The target is alpha-ribazole phosphatase, or possibly one domain of it. The site in question combines helices, loops and a strand, and it mixes charged side chains with hydrophobic patches.

Target sequence: MTTIYLVRHGETFDNVRHIMQGQTHGQLNENGIKQAQELGKKLVDIHFDAYISSDLQRSFDTCKWIVGERKASQIVCTQLLRERDWGSFTGRYIPELANLNNPSEWPDDIETLDELKQRANHFLDWIKSEYPDKVILAVGHGIINKAIQSVFYDKPMNEIAVMKNADIRILQLI

The starting design, a helical minibinder of 64 residues: MKKYDYDRDEFEKFVAKTGDDDLQQYADAFYDSDVDEILKEEVSKFKSPEEFYEWWKEKKEKKK

Structure prediction before any mutation:
């Protein structure tokens, strides 16, 4: 049985500024760093066989602050854990986005729900293949983590409770 | 008149009940960057999430 401690990255400057982050690297703010460090203290007695993060800086830095800087070189990065690709919405001030309430009219370059769920499936399959019977720390993002849980529990994404910054969910893969 | 006492987790349960993928994606756009206060302000204008949803559908159909 493989166990995943699934984490949403800590708070960023763009979270507070309401900027659509998507697949930008982002930067943890002071509160985000503290959130990750506090989570690391809560997890101190858990032995992780591997540390996995999206390759986006806000996620990697969260993982680094959870496990400690001395272990940063052991973090395995993957694009499978990247946030939903928001395409042309990326970097935009969210309250000013036109047609946000009509996804059928969104730019064609935004990752579809089907594509997002396929990445989530691919991530879960990769973990089962690479880390059988292991305990894994995995740091991702709000929407991709929601998709991973949706696929894992076989539930609609909107039945998955949202994760606050630095929240953790435990998935036990059989 | 009392406005809907918005809670994100309760709103997500309402969204699930609708089965409307467009509404789910709309709500998720406000999740990426912690803009829940803005979504809260929009939904809280109504007496219930059902009343918000009827308004939201009319706006989606581009009513003037």

All structures and changes in binding described here come from prediction, not measurement. Mutations are always in the binder, and each variant is compared with the parent sequence, meaning the best design so far.

## Variant 1: Q24D and K63S

Q: How is the favourability of binding affected by Q24D and K63S?

A: It is predicted to rise sharply, and both mutations are kept. In binder helix 2, Q24 rests against target M157 and N158, whereas D24 keeps the N158 contact and forms a salt bridge with target K146. In helix 4, S63 hydrogen-bonds to target N102, where K63 has no steady partner. Binder E12 gives up its own bridge to K146, while binder D9 gains one to target K164. Either mutation could account for the gain.

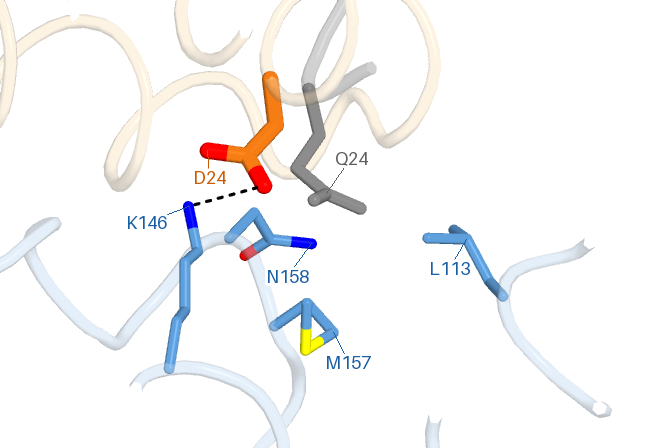
Q24D beside target L113, K146, M157 and N158, with the old side chain gray, the new one orange and target residues blue. Here and below, any dashes link polar atoms that lie close in one sampled model; the text counts only contacts that most of the models share.

## Variant 2: R8P and Q25T

Q: What's the verdict on R8P with Q25T?

A: Unfavourable, with much weaker predicted binding. Binder R8 hydrogen-bonds to the backbone of target V162; proline loses this bond and may distort helix 1. T25 keeps glutamine's hydrogen bond to target R84 but trades packing against P103, W106 and L113 for R84 and W86. Both mutations may contribute.

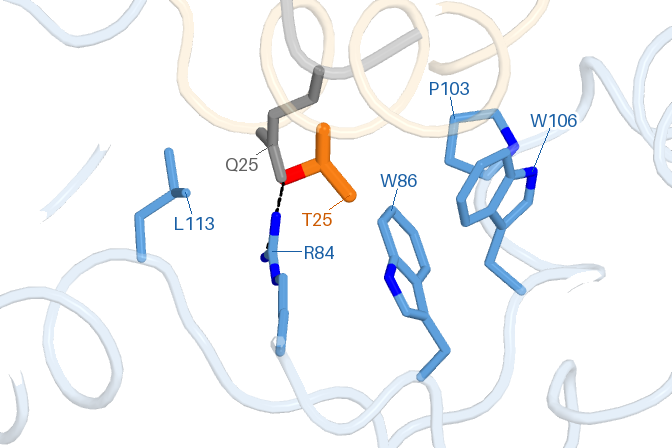
Q25T among target R84, W86, P103, W106 and L113.

## Variant 3: E12R

Q: If we make E12R, do we lose affinity?

A: No, predicted affinity is about the same, and the parent sequence stays. This helix 1 position leaves target A161 and brings a positive charge near target K146. Binder Y31 gains contacts with target R8, G142 and M163, which may offset the repulsion.

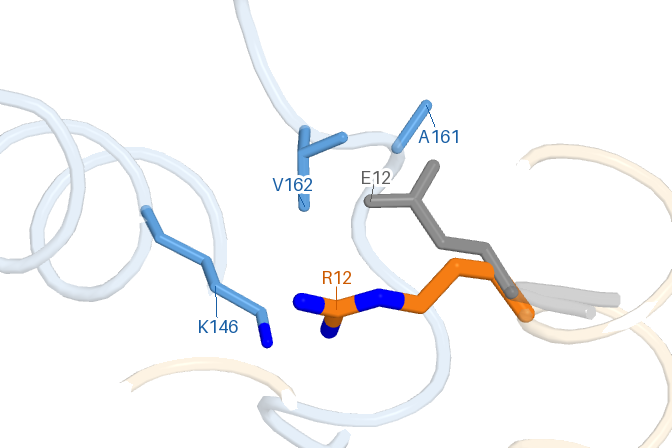
E12R near target K146, A161 and V162.

## Variant 4: D32S

Q: How does D32S affect the favourability of binding?

A: It goes up in the prediction, and D32S is carried forward. In helix 2, binder D32 forms a salt bridge with target R8 but also lies near the negative E83. Serine gives up the bridge while keeping a backbone hydrogen bond to target R8 and contact with I143. Relief from repulsion plausibly outweighs the lost ion pair.

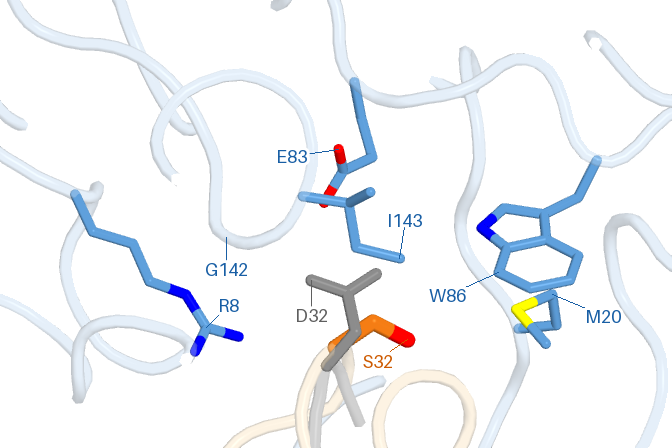
D32S surrounded by target R8, M20, E83, W86, G142 and I143.

## Variant 5: D24Q and D34S

Q: What's the verdict on D24Q with D34S?

A: Unfavourable: modelled binding weakens. Q24 makes broader contact around target M157 and N158, but offers K146 a neutral hydrogen bond in place of a salt bridge. In the loop after helix 2, D34 pairs with target R8 and meets K164 and N165, whereas S34 only grazes N15. Either loss could be responsible.

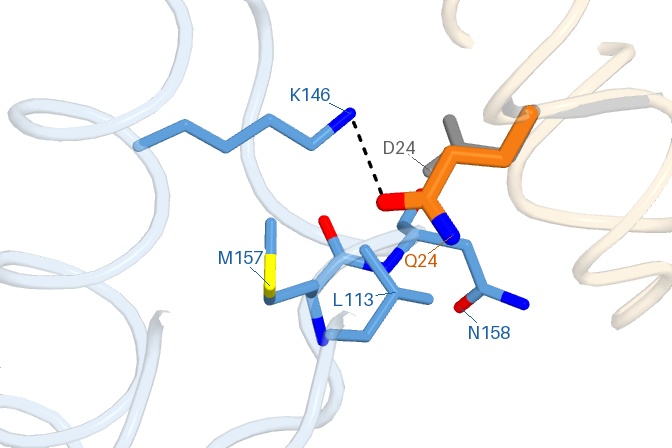
D24Q beside target L113, K146, M157 and N158.

## Variant 6: V35A

Q: If we make V35A, does affinity suffer?

A: No, we are predicted to gain it, and V35A joins the parent sequence. Valine and alanine both touch target H18 from helix 3. Nearby, binder S33 gains contact with target H18 and I94, including a backbone hydrogen bond to H18, so the smaller side chain may let this segment settle closer.

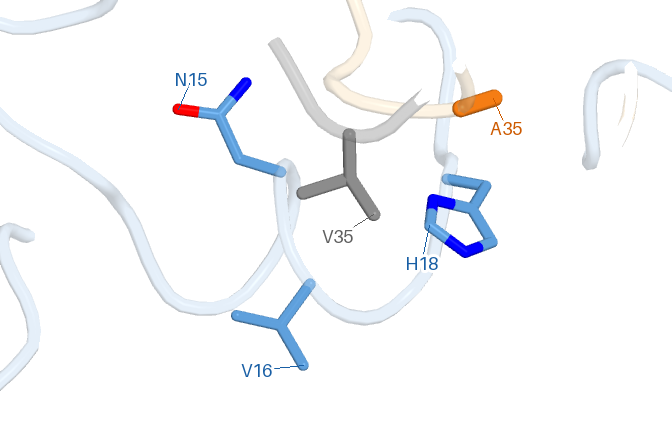
V35A next to target N15, V16 and H18.

## Variant 7: K64R

Q: What does K64R do to the favourability of binding?

A: It is essentially unaffected in the model, and the mutation is not kept. At the binder's C-terminus, both residues only brush target N102 and E105, so swapping one positive side chain for another probably changes little.

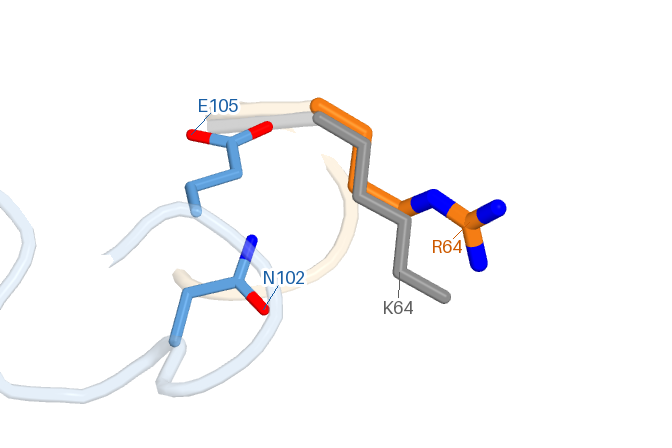
K64R with target N102 and E105.

## Variant 8: Q25E and D34H

Q: What's the verdict on Q25E with D34H?

A: Strongly unfavourable for predicted binding. E25 turns the hydrogen bond with target R84 into a salt bridge and retains its packing. H34 loses the bridge to target R8, but removes a like-charge pairing with E11 and hydrogen-bonds to N165. These contacts do not readily explain so large a drop. One possibility is the cost of partly burying a charge beside target W106 and L113.

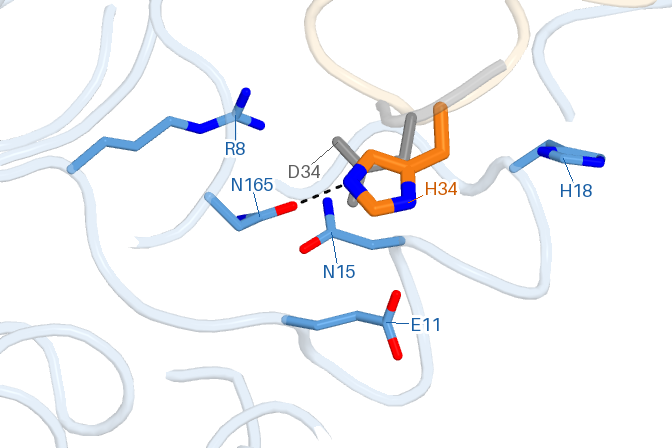
D34H among target R8, E11, N15, H18 and N165.

## Variant 9: E12S and D22L

Q: If we make E12S and D22L, do we lose affinity?

A: Yes, computed affinity falls. S12 loses glutamate's contact with target A161 and only skims N158. In helix 2, L22 touches target P103 just as aspartate does, so the added hydrophobic surface finds no new partner. Binder S33 and K60 also lose contacts, and the blame cannot be assigned to one mutation.

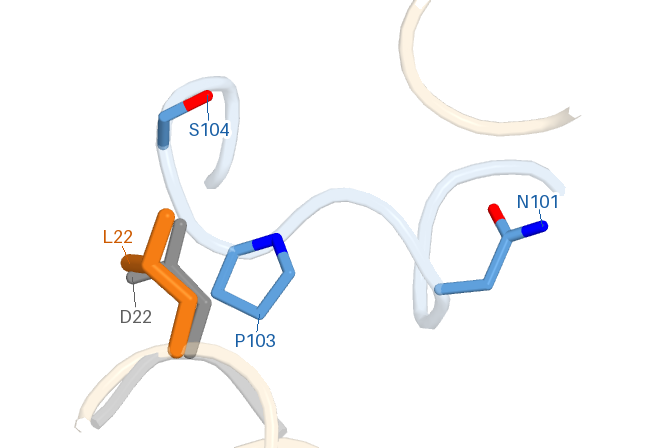
D22L near target N101, P103 and S104.

## Variant 10: G19N and D20E

Q: How is the favourability of binding affected by G19N and D20E?

A: It is predicted to drop steeply, and the variant cannot be placed reliably on the target. Both original residues lie in the loop between helices 1 and 2 and scarcely reach target N158. Glycine and aspartate often support tight turns, so a disturbed loop is a reasonable guess.

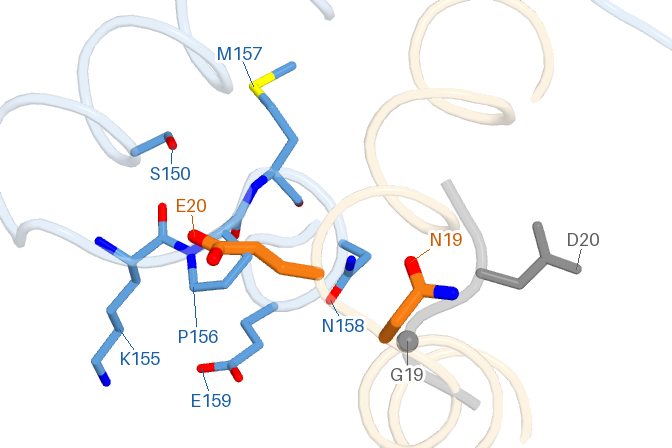
G19N and D20E laid onto the parent's pose, near target S150 and K155 through E159.

## Variant 11: Q25G

Q: What's the verdict on Q25G?

A: Unfavourable, with far weaker binding expected. Glycine loses the hydrogen bond to target R84 and the packing against W106 and L113, leaving only a glancing contact with W86. It may also loosen helix 2. Because this mutation comes alone, it is direct evidence that the model values Q25.

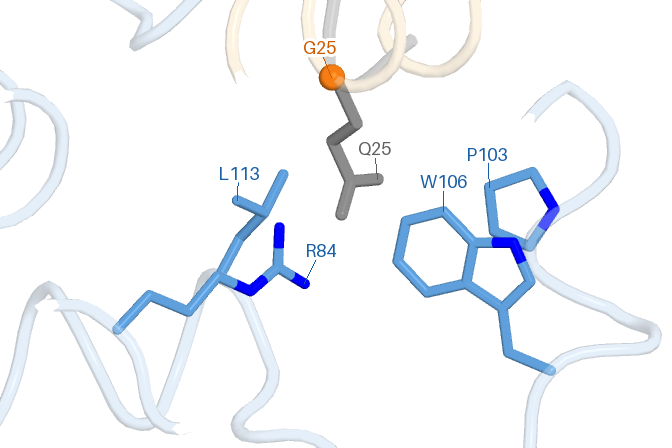
Q25G beside target R84, P103, W106 and L113.

## Variant 12: D28I and D34S

Q: Do D28I and D34S cost us affinity?

A: Yes, predicted affinity falls a long way. In helix 2, I28 still lies against target I143, K146 and V162 but cannot form aspartate's salt bridge with K146. S34 loses the bridge to target R8, keeps its backbone hydrogen bond to H18 and adds a bond to N165. Lost charge pairing, the bulk of a branched isoleucine, or both might be involved.

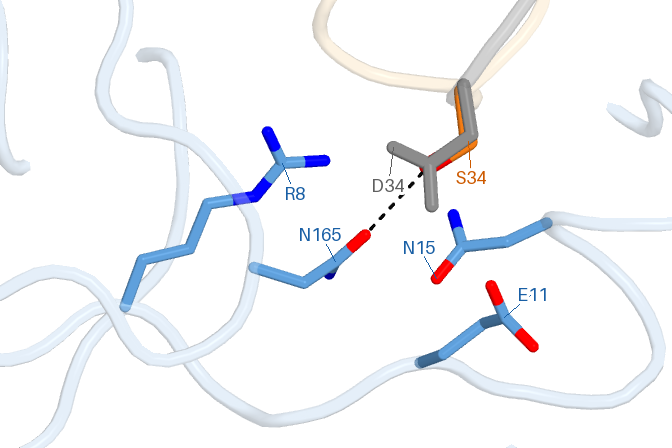
D34S with target R8, E11, N15 and N165.

## Variant 13: D28S and D34G

Q: How do D28S and D34G affect the favourability of binding?

A: It is predicted to go up, and both enter the parent sequence. S28 makes only light contact with target I143, K146 and V162. G34 keeps the backbone hydrogen bond to target H18 and removes the negative charge near E11.

The same salt bridges vanish here as in variant 12, so their loss alone cannot explain that result. Position 28 may accommodate a small polar residue better than isoleucine, or glycine may suit the loop better than serine.

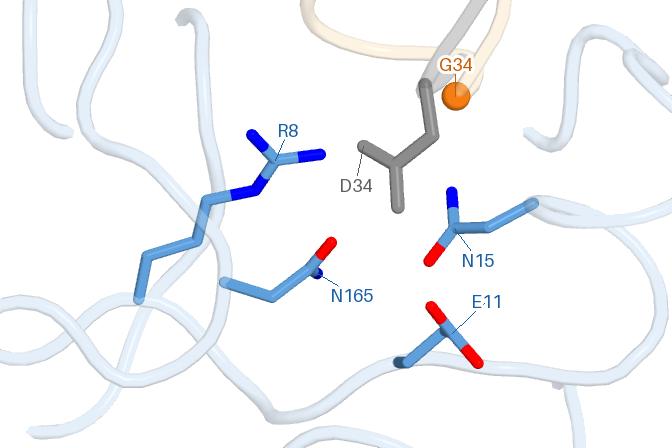
D34G with target R8, E11, N15 and N165.

## Variant 14: D24P

Q: What's the verdict on D24P?

A: Very unfavourable, with much weaker modelled binding. Proline still touches target N158 but loses the salt bridge to K146, and binder A16 and D21 lose contacts too. Lacking a backbone amide hydrogen, proline may disturb helix 2 as well as removing the charge.

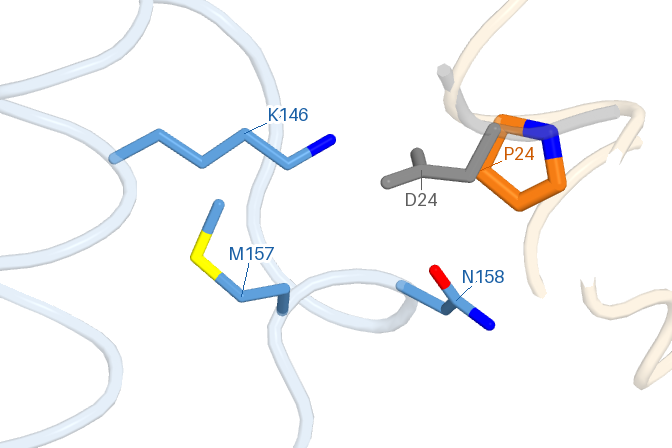
D24P beside target K146, M157 and N158.

## Variant 15: E12K and D24M

Q: If we make E12K and D24M, do we lose affinity?

A: Yes, it is expected to fall. K12 stays against target A161 but loses the hydrogen bond to the V162 backbone. M24 exchanges the salt bridge for packing against target L113 and K146. Since arginine at position 12 is tolerated in an earlier parent, suspicion leans toward D24M, though it is not tested alone.

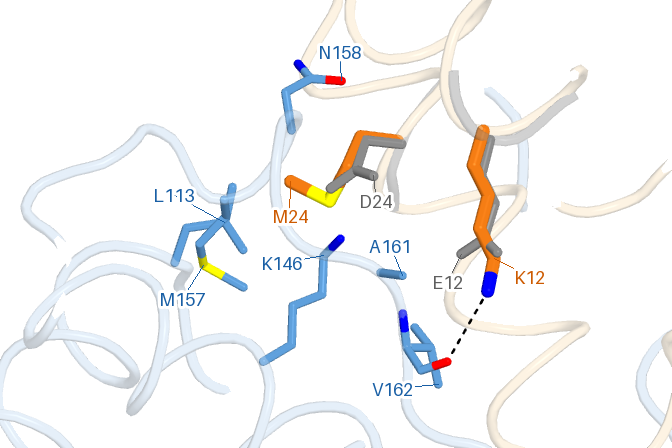
D24M and E12K with target L113, K146, M157, N158, A161 and V162.

## Variant 16: V15D

Q: What happens to the favourability of binding with V15D?

A: It goes down sharply in the prediction, which finds no dependable binding arrangement. Binder V15, in helix 1, hardly meets target N158, so interface contacts do not explain this. A charge replacing a hydrophobic side chain may upset the binder's own fold.

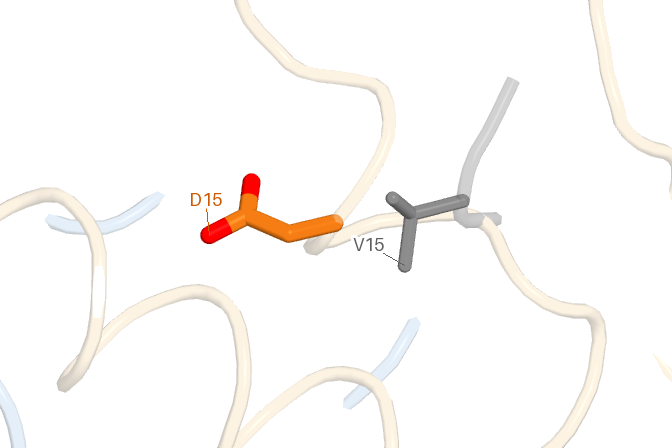
V15D laid onto the parent's pose, with no target residue close enough to draw.

## Variant 17: D20V and S32Y

Q: What's the verdict on D20V with S32Y?

A: Unfavourable: predicted binding is far poorer, and the binder's placement is uncertain. In the parent sequence, S32 nestles against target I143 while its backbone hydrogen-bonds to target R8 and N15. Tyrosine may be too large for that space, or valine may disrupt the loop at position 20.

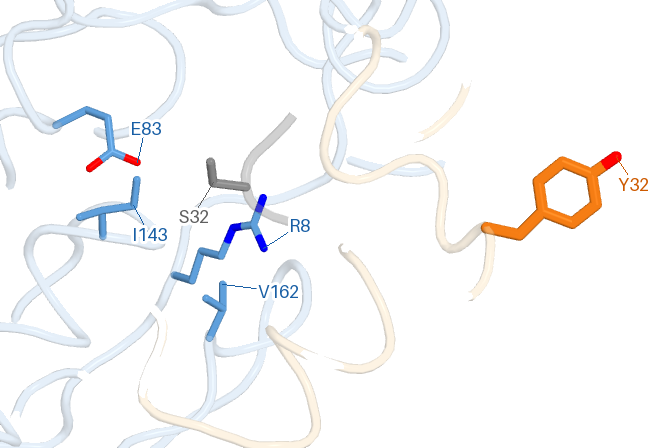
S32Y laid onto the parent's pose, among target R8, E83, I143 and V162.

## Variant 18: A16V and D24L

Q: Do we give up affinity with A16V and D24L?

A: Yes, a great deal, according to the prediction. In helix 1, V16 touches target E159 as alanine does. L24 lies against target K146, M157 and N158 without a salt bridge. Hydrophobic contact again seems a poor substitute for that charge pair, although valine's lower helix preference could also contribute.

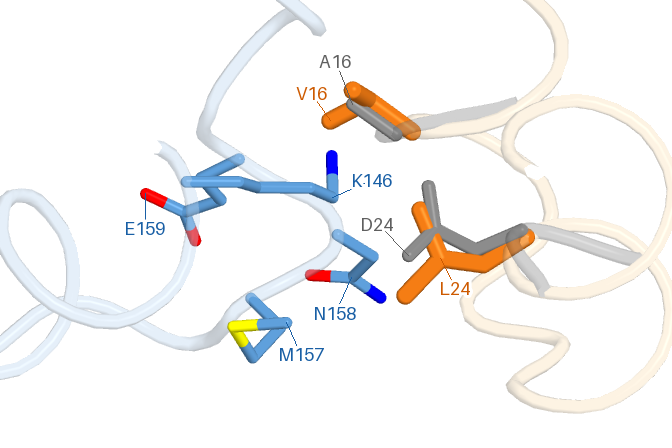
D24L and A16V near target K146, M157, N158 and E159.

## What this target wants

The best design overall is variant 13, which carries Q24D, D28S, D32S, D34G, V35A and K63S. Its interface is confidently modelled, and it is predicted to bind far better than the starting design.

Final sequence: MKKYDYDRDEFEKFVAKTGDDDLDQYASAFYSSGADEILKEEVSKFKSPEEFYEWWKEKKEKSK

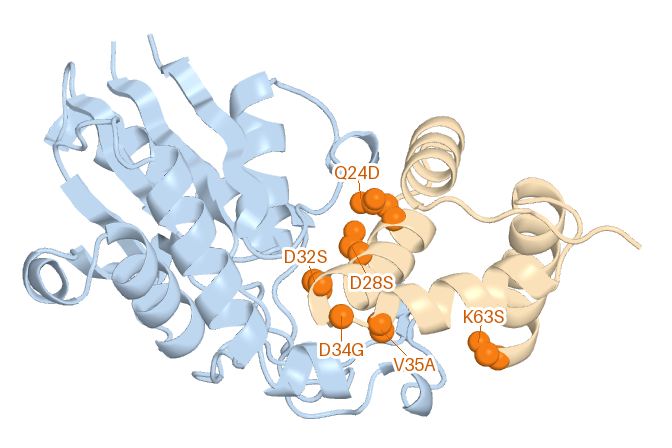
The final complex, with the target pale blue, the binder pale orange and side chains that differ from the start as orange spheres.

The predictions favour an interface built around binder helix 2. Position 24 does best as aspartate, paired with target K146: every variant that replaces it fares worse, though most carry a second mutation. Position 25 does best as glutamine, neutral and long enough to hydrogen-bond to target R84 while lying against W106 and L113. Binder Y26, A29 and F30 cover the hydrophobic patch of target W86, I94 and L100, and binder Y31 meets target V162, but no variant tests these residues.

Small side chains are favoured from the later part of helix 2 into helix 3. Serine at 32, which avoids an acid near target E83, and alanine at 35, beside target H18, each help on their own. Serine at 28 and glycine at 34 help as a pair. Positions 12 and 64 tolerate arginine without benefit, and the value of S63 is uncertain, since its hydrogen bond is absent from the final interface.

The predictions argue against proline or glycine in place of D24 or Q25, respectively, and against aspartate in place of V15. On the less direct evidence of paired mutations, they also discourage hydrophobic residues at 24 or 28, a bulky ring at 32, proline in helix 1 and changes to the binder's loop at G19 and D20.